Edits to a minibinder against a PAS domain-containing protein from Nisaea

Target sequence: MKISSASLDGPDDPRKALTSDIHLRGFDYWRSIAGSASLPLREAFEPADVPDLLPHLILLEVTENPIDFRYRVIGGVVRQHLLGNYTGRWISSIPHQAAPSTIHSNLAKAVRNRSPLLSDTPYIGPQKDFLKSDELILPLMEADERVSRLLVLLDFVRRPLEERFSGR

Starting binder sequence: MSKRELEIKLYDAEVLEAMVKDKVSPKTIPFLKEMKEVVKEARKDEDNSEEQKKLIKKILKLIEKVIKLAKKKLQ

Backbone model:
């Protein structure tokens, strides 16, 4: 199992690291609602402005001391790729996602660094034609600058046609 | 529209219902109406299976419910 992640807090333009159309459109929207601020306000996020992204997103509530994450929104495409409806559940209550896990670590890192994080993870959902998910994690803040939400944009990557028929 | 695509529409409508229960914006009702029209167009396909027809009916009923809720909250 190969897992990679990259915080996009360096001197290079974070957009240059993105290759997914979902990620590019989501990042551009996220950047636009921030304006000149360091992060967008949670209240500036408007799903009706990005109807094509709604199916591909998760919105997580962030709490601290200890850090935890709660599923607030799961778009329709994402929901079909999960093993169940996690809406309303805390990540600490989900055995494969609770700390210690790559999922929890990446989410915590995005909060701590106050910056986008790009990762991929092996596919563990119900649809056999898929290889991995590519995730872009985008922080949103409150007026007091506390990161209160993570907007996660998922791009599910299909297995190449040869691999889907080979079974090996 | 496939069964999978209809299930996605149903889930997205459920997300919008949850959002409307919390907060509405001036863009909420137009967005719901657009989704409704897409599903109504899918309903016209004579090749829809019985499962697809049931999903379409469920989605349209939910969208209409959410529109009514949004209108009530905006008045």
């Amino acid at each position: 199992m190969k897992i990679s992640s990259a915080s996009l807090d360096g001197p290079d333009d974070p957009r240059k690291a993105l290759t997914s159309d979902i990620h590019l459109r989501g990042f551009d929207y996220w950047r636009s609602i921030a304006g000149s601020a360091s992060l967008p306000l949670r209240e500036a996020f408007e799903p009706a402005d990005v109807p094509d992204l709604l199916p591909h997103l998760i919105l997580l509530e962030v709490t601290e001391n200890p850090i935890d994450f709660r599923y607030r929104v799961i778009g329709g495409v994402v929901r079909q790729h999960l093993l169940g409806n996690y809406t309303g559940r805390w990540i600490s209550s989900i055995p494969h996602q609770a700390a210690p896990s790559t999922i929890h670590s990446n989410l915590a890192k995005a909060v701590r660094n106050r910056s986008p994080l790009l990762s991929d993870t092996p596919y563990i959902g119900p649809q056999k034609d898929f290889l991995k998910s590519d995730e872009l994690i985008l922080p949103l803040m409150e007026a007091d600058e506390r990161v209160s939400r993570l907007l996660v944009l998922l791009d599910f990557v299909r297995r190449p046609l040869e691999e889907r028929f080979s079974g090996r | 529209m496939s069964k999978r695509e209809l299930e996605i529409k149903l889930y997205d409508a459920e997300v919008l219902e949850a959002m409307v229960k919390d907060k509405v914006s001036p863009k909420t009702i137009p967005f719901l109406k657009e989704m409704k029209e897409v599903v109504k167009e899918a309903r016209k396909d004579e090749d829809n299976s019985e499962e697809q027809k049931k999903l379409i009916k469920k989605i349209l009923k939910l969208i209409e419910k959410v529109i009514k809720l949004a209108k009530k909250k905006l008045q």

Every structure and every effect on binding described here was predicted by computer, and none was measured.

The first candidate changed the binder's Lys23 to Phe, at a loop position with no steady hold on the target. It ranked lower than the starting design. The ring packed against the target's Arg42, Phe45, Pro47 and Leu59, but the binder shifted, and its Arg4 and Glu7 lost their hydrogen bonds to the target's Gln80. Seating the ring may have cost more elsewhere than it gained.

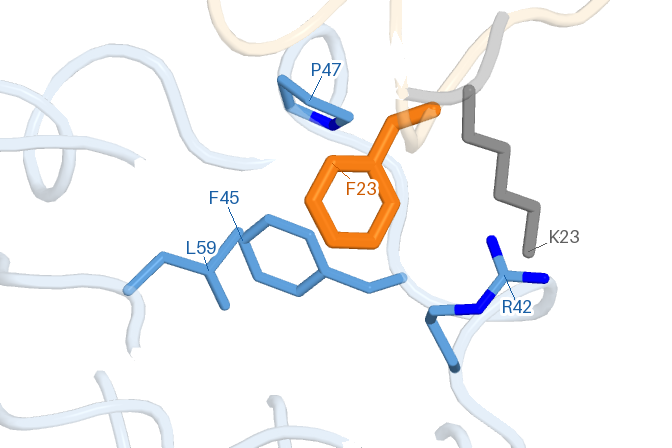
Lys23 to Phe near the target's Arg42, Phe45, Pro47 and Leu59, with the old binder laid onto the new pose, the old side chain gray, the new one orange and target residues blue. Only one of the repeated predictions is pictured each time, with dashes for its possible hydrogen bonds; a bond that most other predictions lack is treated as absent in the text.

Next came Leu16 to Thr, in the binder's first helix, where the leucine lay against the target's Leu54. This also ranked lower. Threonine made no steady contact, and the salt bridge from the binder's Glu14 to the target's Arg79 disappeared. A shorter, more polar side chain probably could not cover this hydrophobic spot.

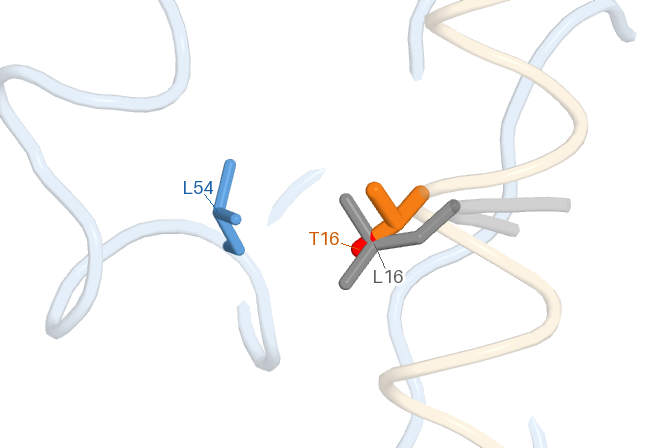
Leu16 to Thr beside the target's Leu54.

One candidate combined Tyr11 to Trp, Glu14 to Gly and Met19 to Asn, all in the first helix. Tyr11 had packed against the target's Gly76, Arg79 and Gln80, Glu14 had paired with Arg79, and Met19 had touched Pro47 and Val73. The combination ranked below the starting design. Tryptophan traded Gln80 for Asn85, glycine gave up the salt bridge, and asparagine kept only Pro47. Lost charge pairing, reduced packing and glycine's tendency to loosen helices could each have contributed.

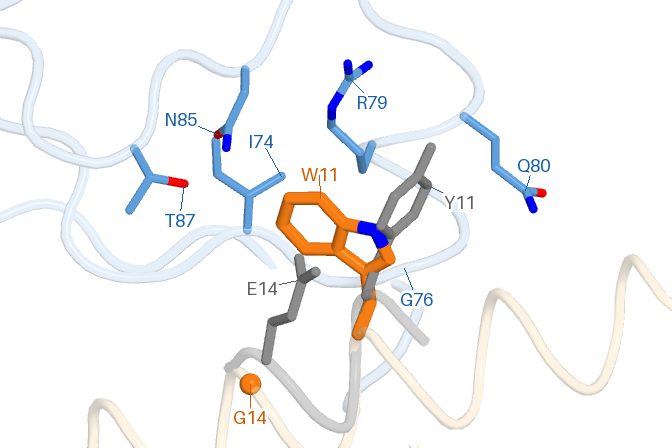
Tyr11 to Trp and Glu14 to Gly near the target's Gly76, Arg79, Gln80 and Asn85.

Further along that helix, Ala18 to Glu, Met19 to Phe and Asp22 to Glu were tried together. Of the old residues, only Met19 had steady contacts, with the target's Pro47 and Val73. The candidate ranked higher and became the working design. Glu18 lay against Val73, Phe19 added Phe45 and Leu59 to the methionine's partners, and Glu22 formed salt bridges with Arg42, Arg72 and Arg149. The ring plausibly filled a hydrophobic patch, while glutamate reached arginines that the shorter aspartate had missed. This comparison could not divide the credit among the edits.

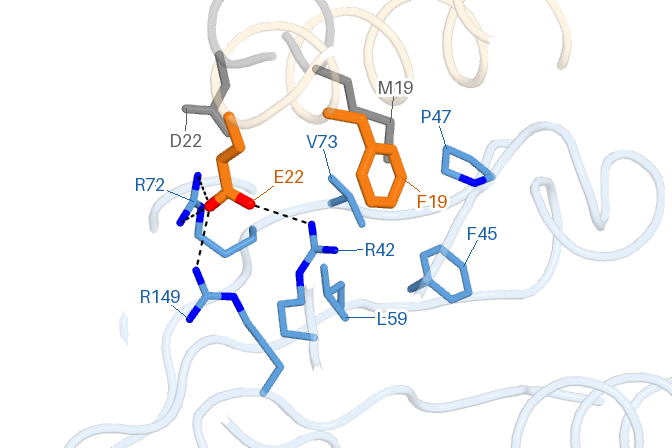
Met19 to Phe and Asp22 to Glu among the target's Phe45, Pro47, Leu59, Val73, Arg42, Arg72 and Arg149.

The binder's Val15, which sat against the target's Leu54 and Val73 from the first helix, was then changed to Ile. The ranking was about level, and the edit was not kept. Isoleucine touched the same residues, so its extra carbon apparently offered nothing useful.

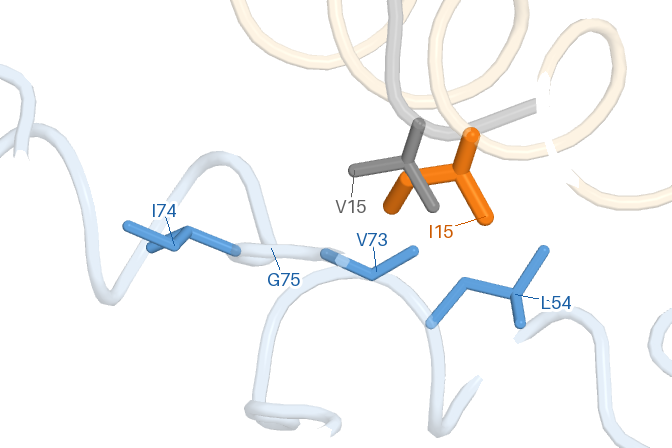
Val15 to Ile beside the target's Leu54 and Val73.

Glu18 to Asp shortened the binder side chain that rested on the target's Val73. The result ranked lower than the working design. Aspartate only grazed Arg72, Val73 and Thr87, and the binder's Asp12 lost its contacts with the target's Pro55 and Gly76. Since the charge was unchanged, the likely causes were shorter reach and aspartate's poorer fit in a helix.

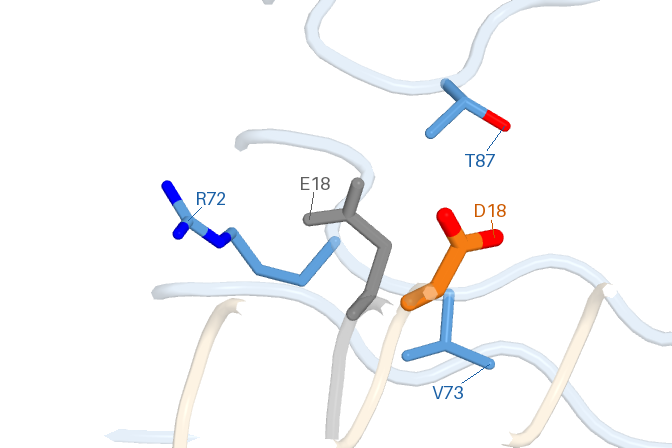
Glu18 to Asp near the target's Arg72, Val73 and Thr87.

Early in the first helix, Glu7 to Ala replaced a side chain that hydrogen-bonded to the target's Gln80. A lower ranking followed. Alanine could not make that bond and scarcely reached Gln80, which also lost its contacts with the binder's Arg4 and Ile8. The glutamate probably helped steady this end of the helix in this design.

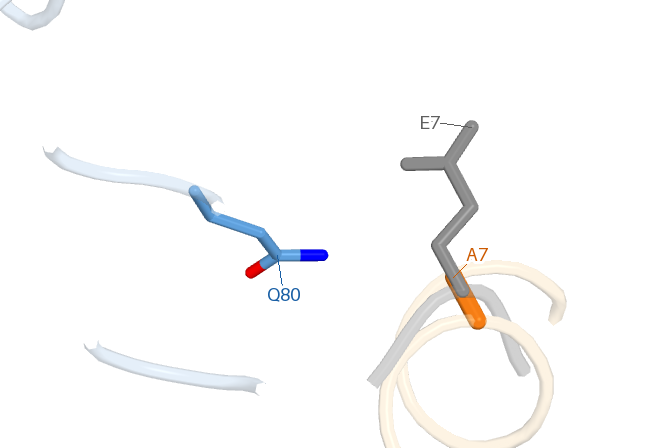
Glu7 to Ala beside the target's Gln80.

In the binder's second helix, Lys27 to Asp reversed the charge of a residue that formed a salt bridge with the target's Asp49. This candidate ranked far lower. The new carboxylate sat close to that of Asp49, and no other contact changed appreciably. Turning an attraction into a repulsion was the most likely explanation.

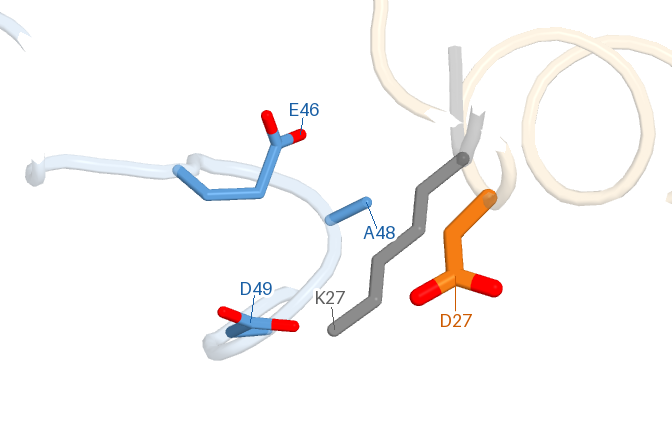
Lys27 to Asp near the target's Glu46, Ala48 and Asp49.

Another candidate joined Glu7 to Asp, Glu18 to Ala and Glu22 to Gln. These glutamates had, respectively, hydrogen-bonded to the target's Gln80, packed against Val73, and paired with Arg42, Arg72 and Arg149. Together the edits ranked lower. Each replacement made only glancing contact. Glutamine has glutamate's length without its charge, so the missing salt bridges were a plausible cause, though shortening the other side chains may have mattered too.

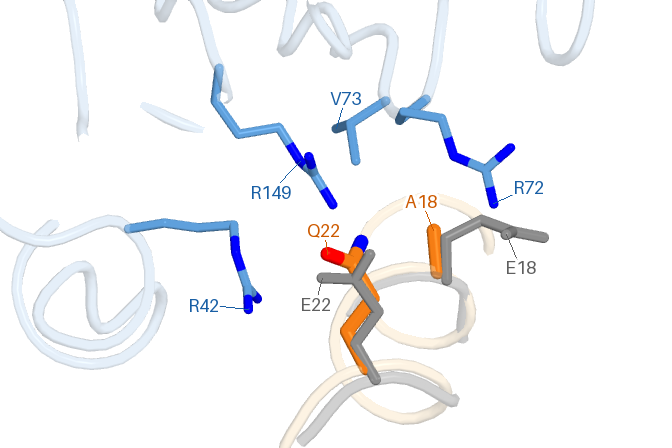
Glu22 to Gln and Glu18 to Ala near the target's Arg42, Arg72, Val73 and Arg149.

Ser25 to Tyr altered the loop between the binder's first and second helices, where serine hydrogen-bonded to the target's Glu46. The ranking fell sharply. Tyrosine lay against Phe45, Glu46 and Pro47 without keeping that bond, and the binder's distant Arg4 and Asp12 lost contacts. The bulky ring may have disturbed the seating of the first helix, suggesting that a small hydrogen-bond donor suited the loop better.

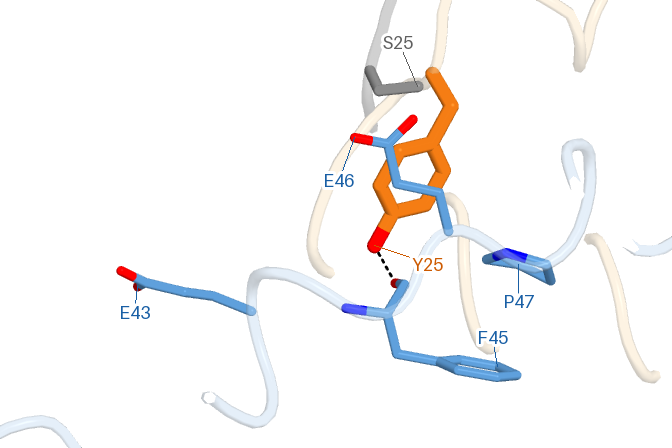
Ser25 to Tyr near the target's Phe45, Glu46 and Pro47.

Glu22 to Val changed only the binder residue that paired with the target's Arg42, Arg72 and Arg149. It ranked far below the working design. Valine merely touched the target's Glu43, and the salt bridges were gone. Taken with the aspartate and glutamine versions, this suggested that the arginine cluster called for both length and negative charge.

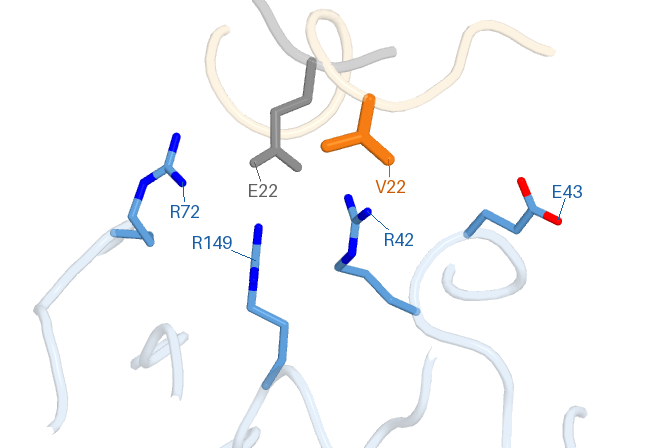
Glu22 to Val near the target's Arg42, Glu43, Arg72 and Arg149.

Arg4 to Ile, Phe19 to Tyr and Lys23 to Leu were then combined. Arg4 had hydrogen-bonded to the target's Gln80, Phe19 had packed against Phe45, Pro47, Leu59 and Val73, and Lys23 had bonded to the backbone of Glu43. The set ranked much lower. Ile4 made no steady contact, Tyr19 retained only Pro47, and Leu23 touched Glu43 without a hydrogen bond. Tyrosine's hydroxyl may have been hard to bury in the hydrophobic patch, but its effect could not be separated from the lost bonds.

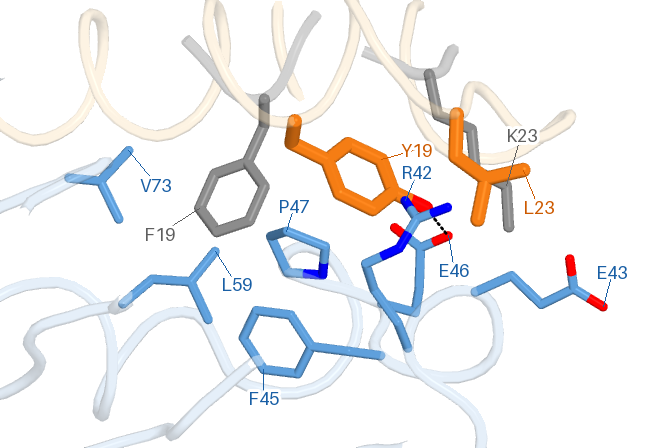
Phe19 to Tyr and Lys23 to Leu near the target's Glu43, Phe45, Pro47, Leu59 and Val73.

The next candidate carried Glu7 to Met, Ser25 to Lys and Phe31 to Glu. Glu7 and Ser25 had hydrogen-bonded to the target's Gln80 and Glu46, while Phe31, in the second helix, had covered Ala48, Pro51 and Leu54. It ranked far lower. The binder could not be placed reliably, so no new contacts could be read. Putting a charge on a nonpolar surface at position 31 was one possible cause among the three edits.

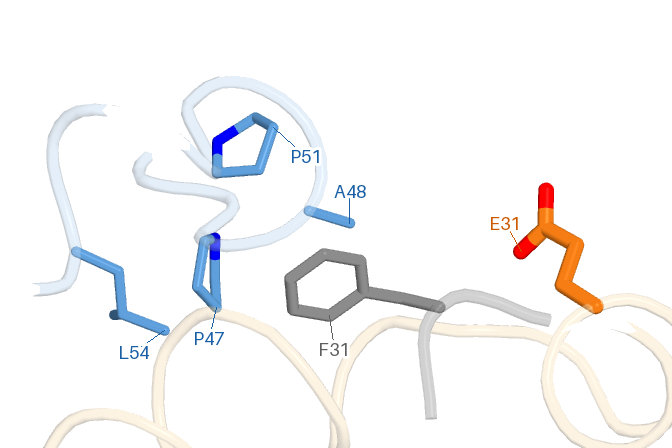
Phe31 to Glu near the target's Ala48, Pro51 and Leu54, with the variant laid onto the earlier design's pose.

Asp12 to Ile replaced a first-helix residue that touched the target's Pro55 and hydrogen-bonded to the backbone of Gly76. This ranked higher and was carried forward as the working design. Isoleucine packed against Pro51 and Pro55, and the binder's Tyr11 gained contact with the target's Pro55 and Val77. Proline rings probably suited a hydrocarbon better than a carboxylate, which is costly to shield from water. The gain came despite losing the Gly76 bond and the bonds from the binder's Arg4 and Glu7 to Gln80.

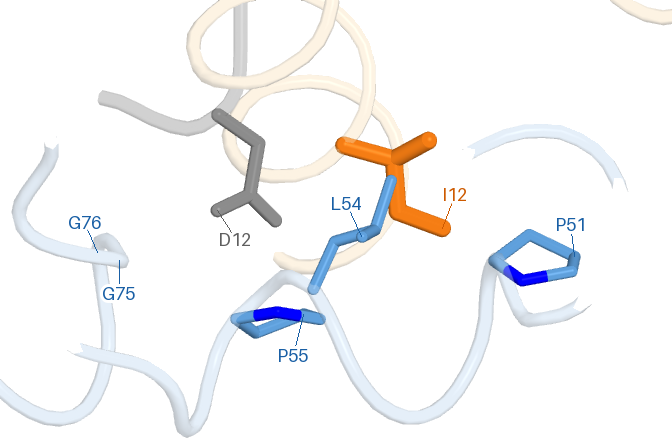
Asp12 to Ile near the target's Pro51, Pro55 and Gly76.

Tyr11 to Asp, Lys23 to Tyr and Gln52 to Glu followed as a group. Tyr11 had rested on the target's Pro55, Gly76 and Val77, Lys23 now had a salt bridge to Glu43, and Gln52, in the third helix, had no steady contact. The group ranked far lower. Asp11 hydrogen-bonded to the backbone of Gly76 but lost Val77, Tyr23 exchanged the salt bridge for packing and a bond to the backbone of Phe45, and Glu52 stayed clear of the target. The binder's Ile8 and Ile12 also left the target's Pro55, so the new bonds may have failed to offset lost hydrophobic cover.

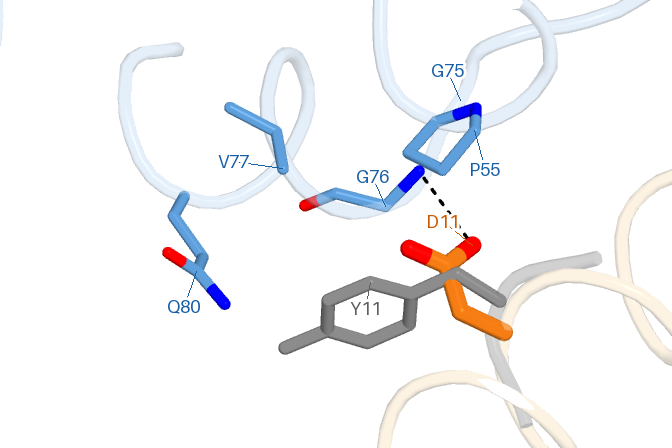
Tyr11 to Asp near the target's Pro55, Gly76 and Val77.

Val15 to Ala trimmed the binder side chain that lay against the target's Leu54 and Val73. The candidate ranked higher, making it the working design. Alanine kept only Leu54, but the binder's Phe19 reached the target's Leu57, and Glu22 reached Leu59 while its salt bridge to Arg72 became a packing contact. A smaller residue may have let the helix settle closer, and alanine also favors helices. Either would fit isoleucine's earlier lack of benefit.

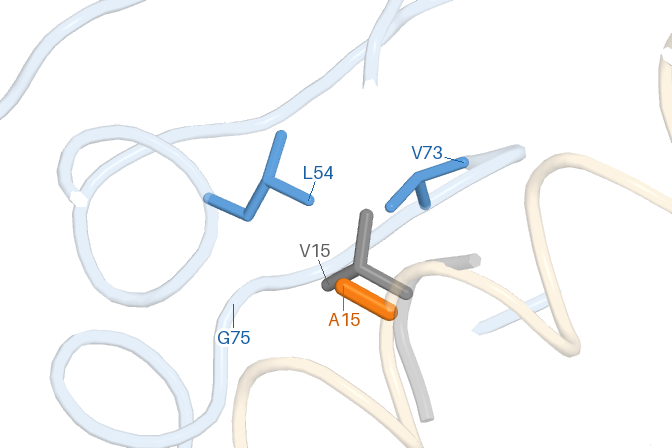
Val15 to Ala near the target's Leu54, Val73 and Gly75.

Glu14 to Pro changed the first-helix residue that formed a salt bridge with the target's Arg79. Its ranking was far lower. Proline made no steady contact, and the binder's Glu22 lost the target's Leu59. Proline lacks both the charge and the backbone hydrogen needed within a helix, so distortion may have added to the cost of the salt bridge.

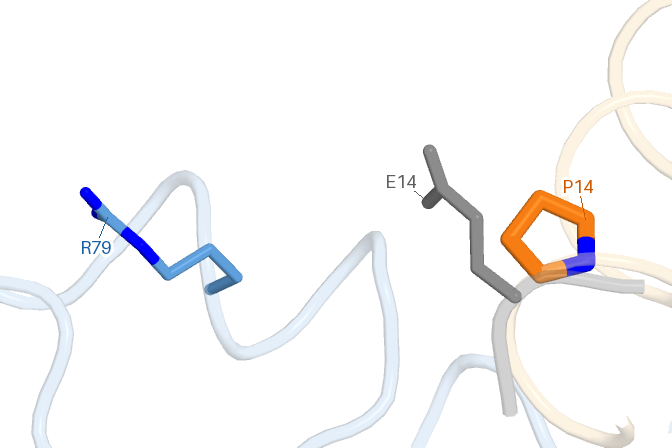
Glu14 to Pro beside the target's Arg79.

Glu18 to Gln removed the charge from the binder side chain lying on the target's Val73. It ranked about the same and was not adopted. Glutamine kept that packing and added hydrogen bonds to Thr87 and the backbone of Ile74, while the binder's Leu16 lost the target's Pro47. Alongside the aspartate result, this suggested that length mattered more than charge here.

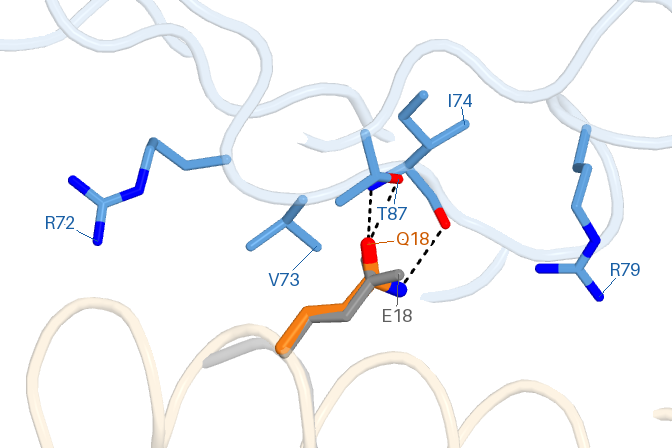
Glu18 to Gln near the target's Val73, Ile74 and Thr87.

The best design overall carried Asp12 to Ile, Val15 to Ala, Ala18 to Glu, Met19 to Phe and Asp22 to Glu. It ranked far higher than the starting design, and its interface was predicted with confidence.

Final binder sequence: MSKRELEIKLYIAEALEEFVKEKVSPKTIPFLKEMKEVVKEARKDEDNSEEQKKLIKKILKLIEKVIKLAKKKLQ

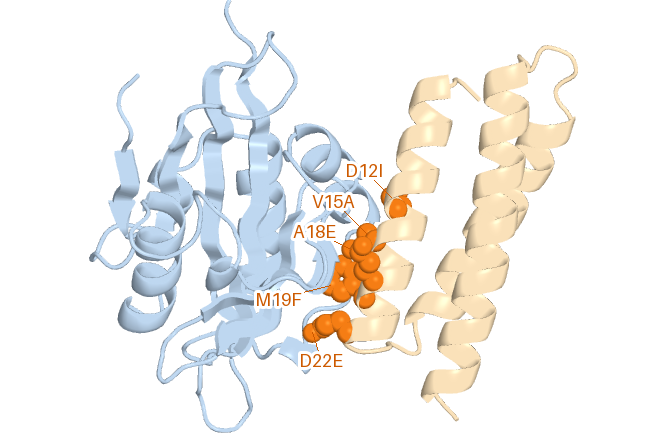
The whole final complex, with the target pale blue, the binder pale orange and the side chains that differ from the start shown as orange spheres.

The predictions favored a hydrophobic helix face with matched charges around it. In the core, that meant isoleucine at binder position 12 against the target's Pro51 and Pro55, a small alanine at 15, and leucine at 16 against Pro47 and Leu54. The binder's Phe19 covered the target's Phe45, Pro47, Leu57, Leu59 and Val73, and its Tyr11 and Phe31 extended the packing, although these aromatic positions were never varied alone.

Around the core, the predictions favored glutamate at binder position 22 for the target's Arg42 and Arg149, glutamate at 14 for Arg79, lysine at 27 for Asp49, and serine at 25 for Glu46. Position 18 accepted glutamate or glutamine over the target's Val73. They disfavored a negative charge facing the target's Asp49, an uncharged residue at binder position 22, shorter side chains at 16 or 18, bulky rings at loop positions 23 and 25, and proline within the first helix.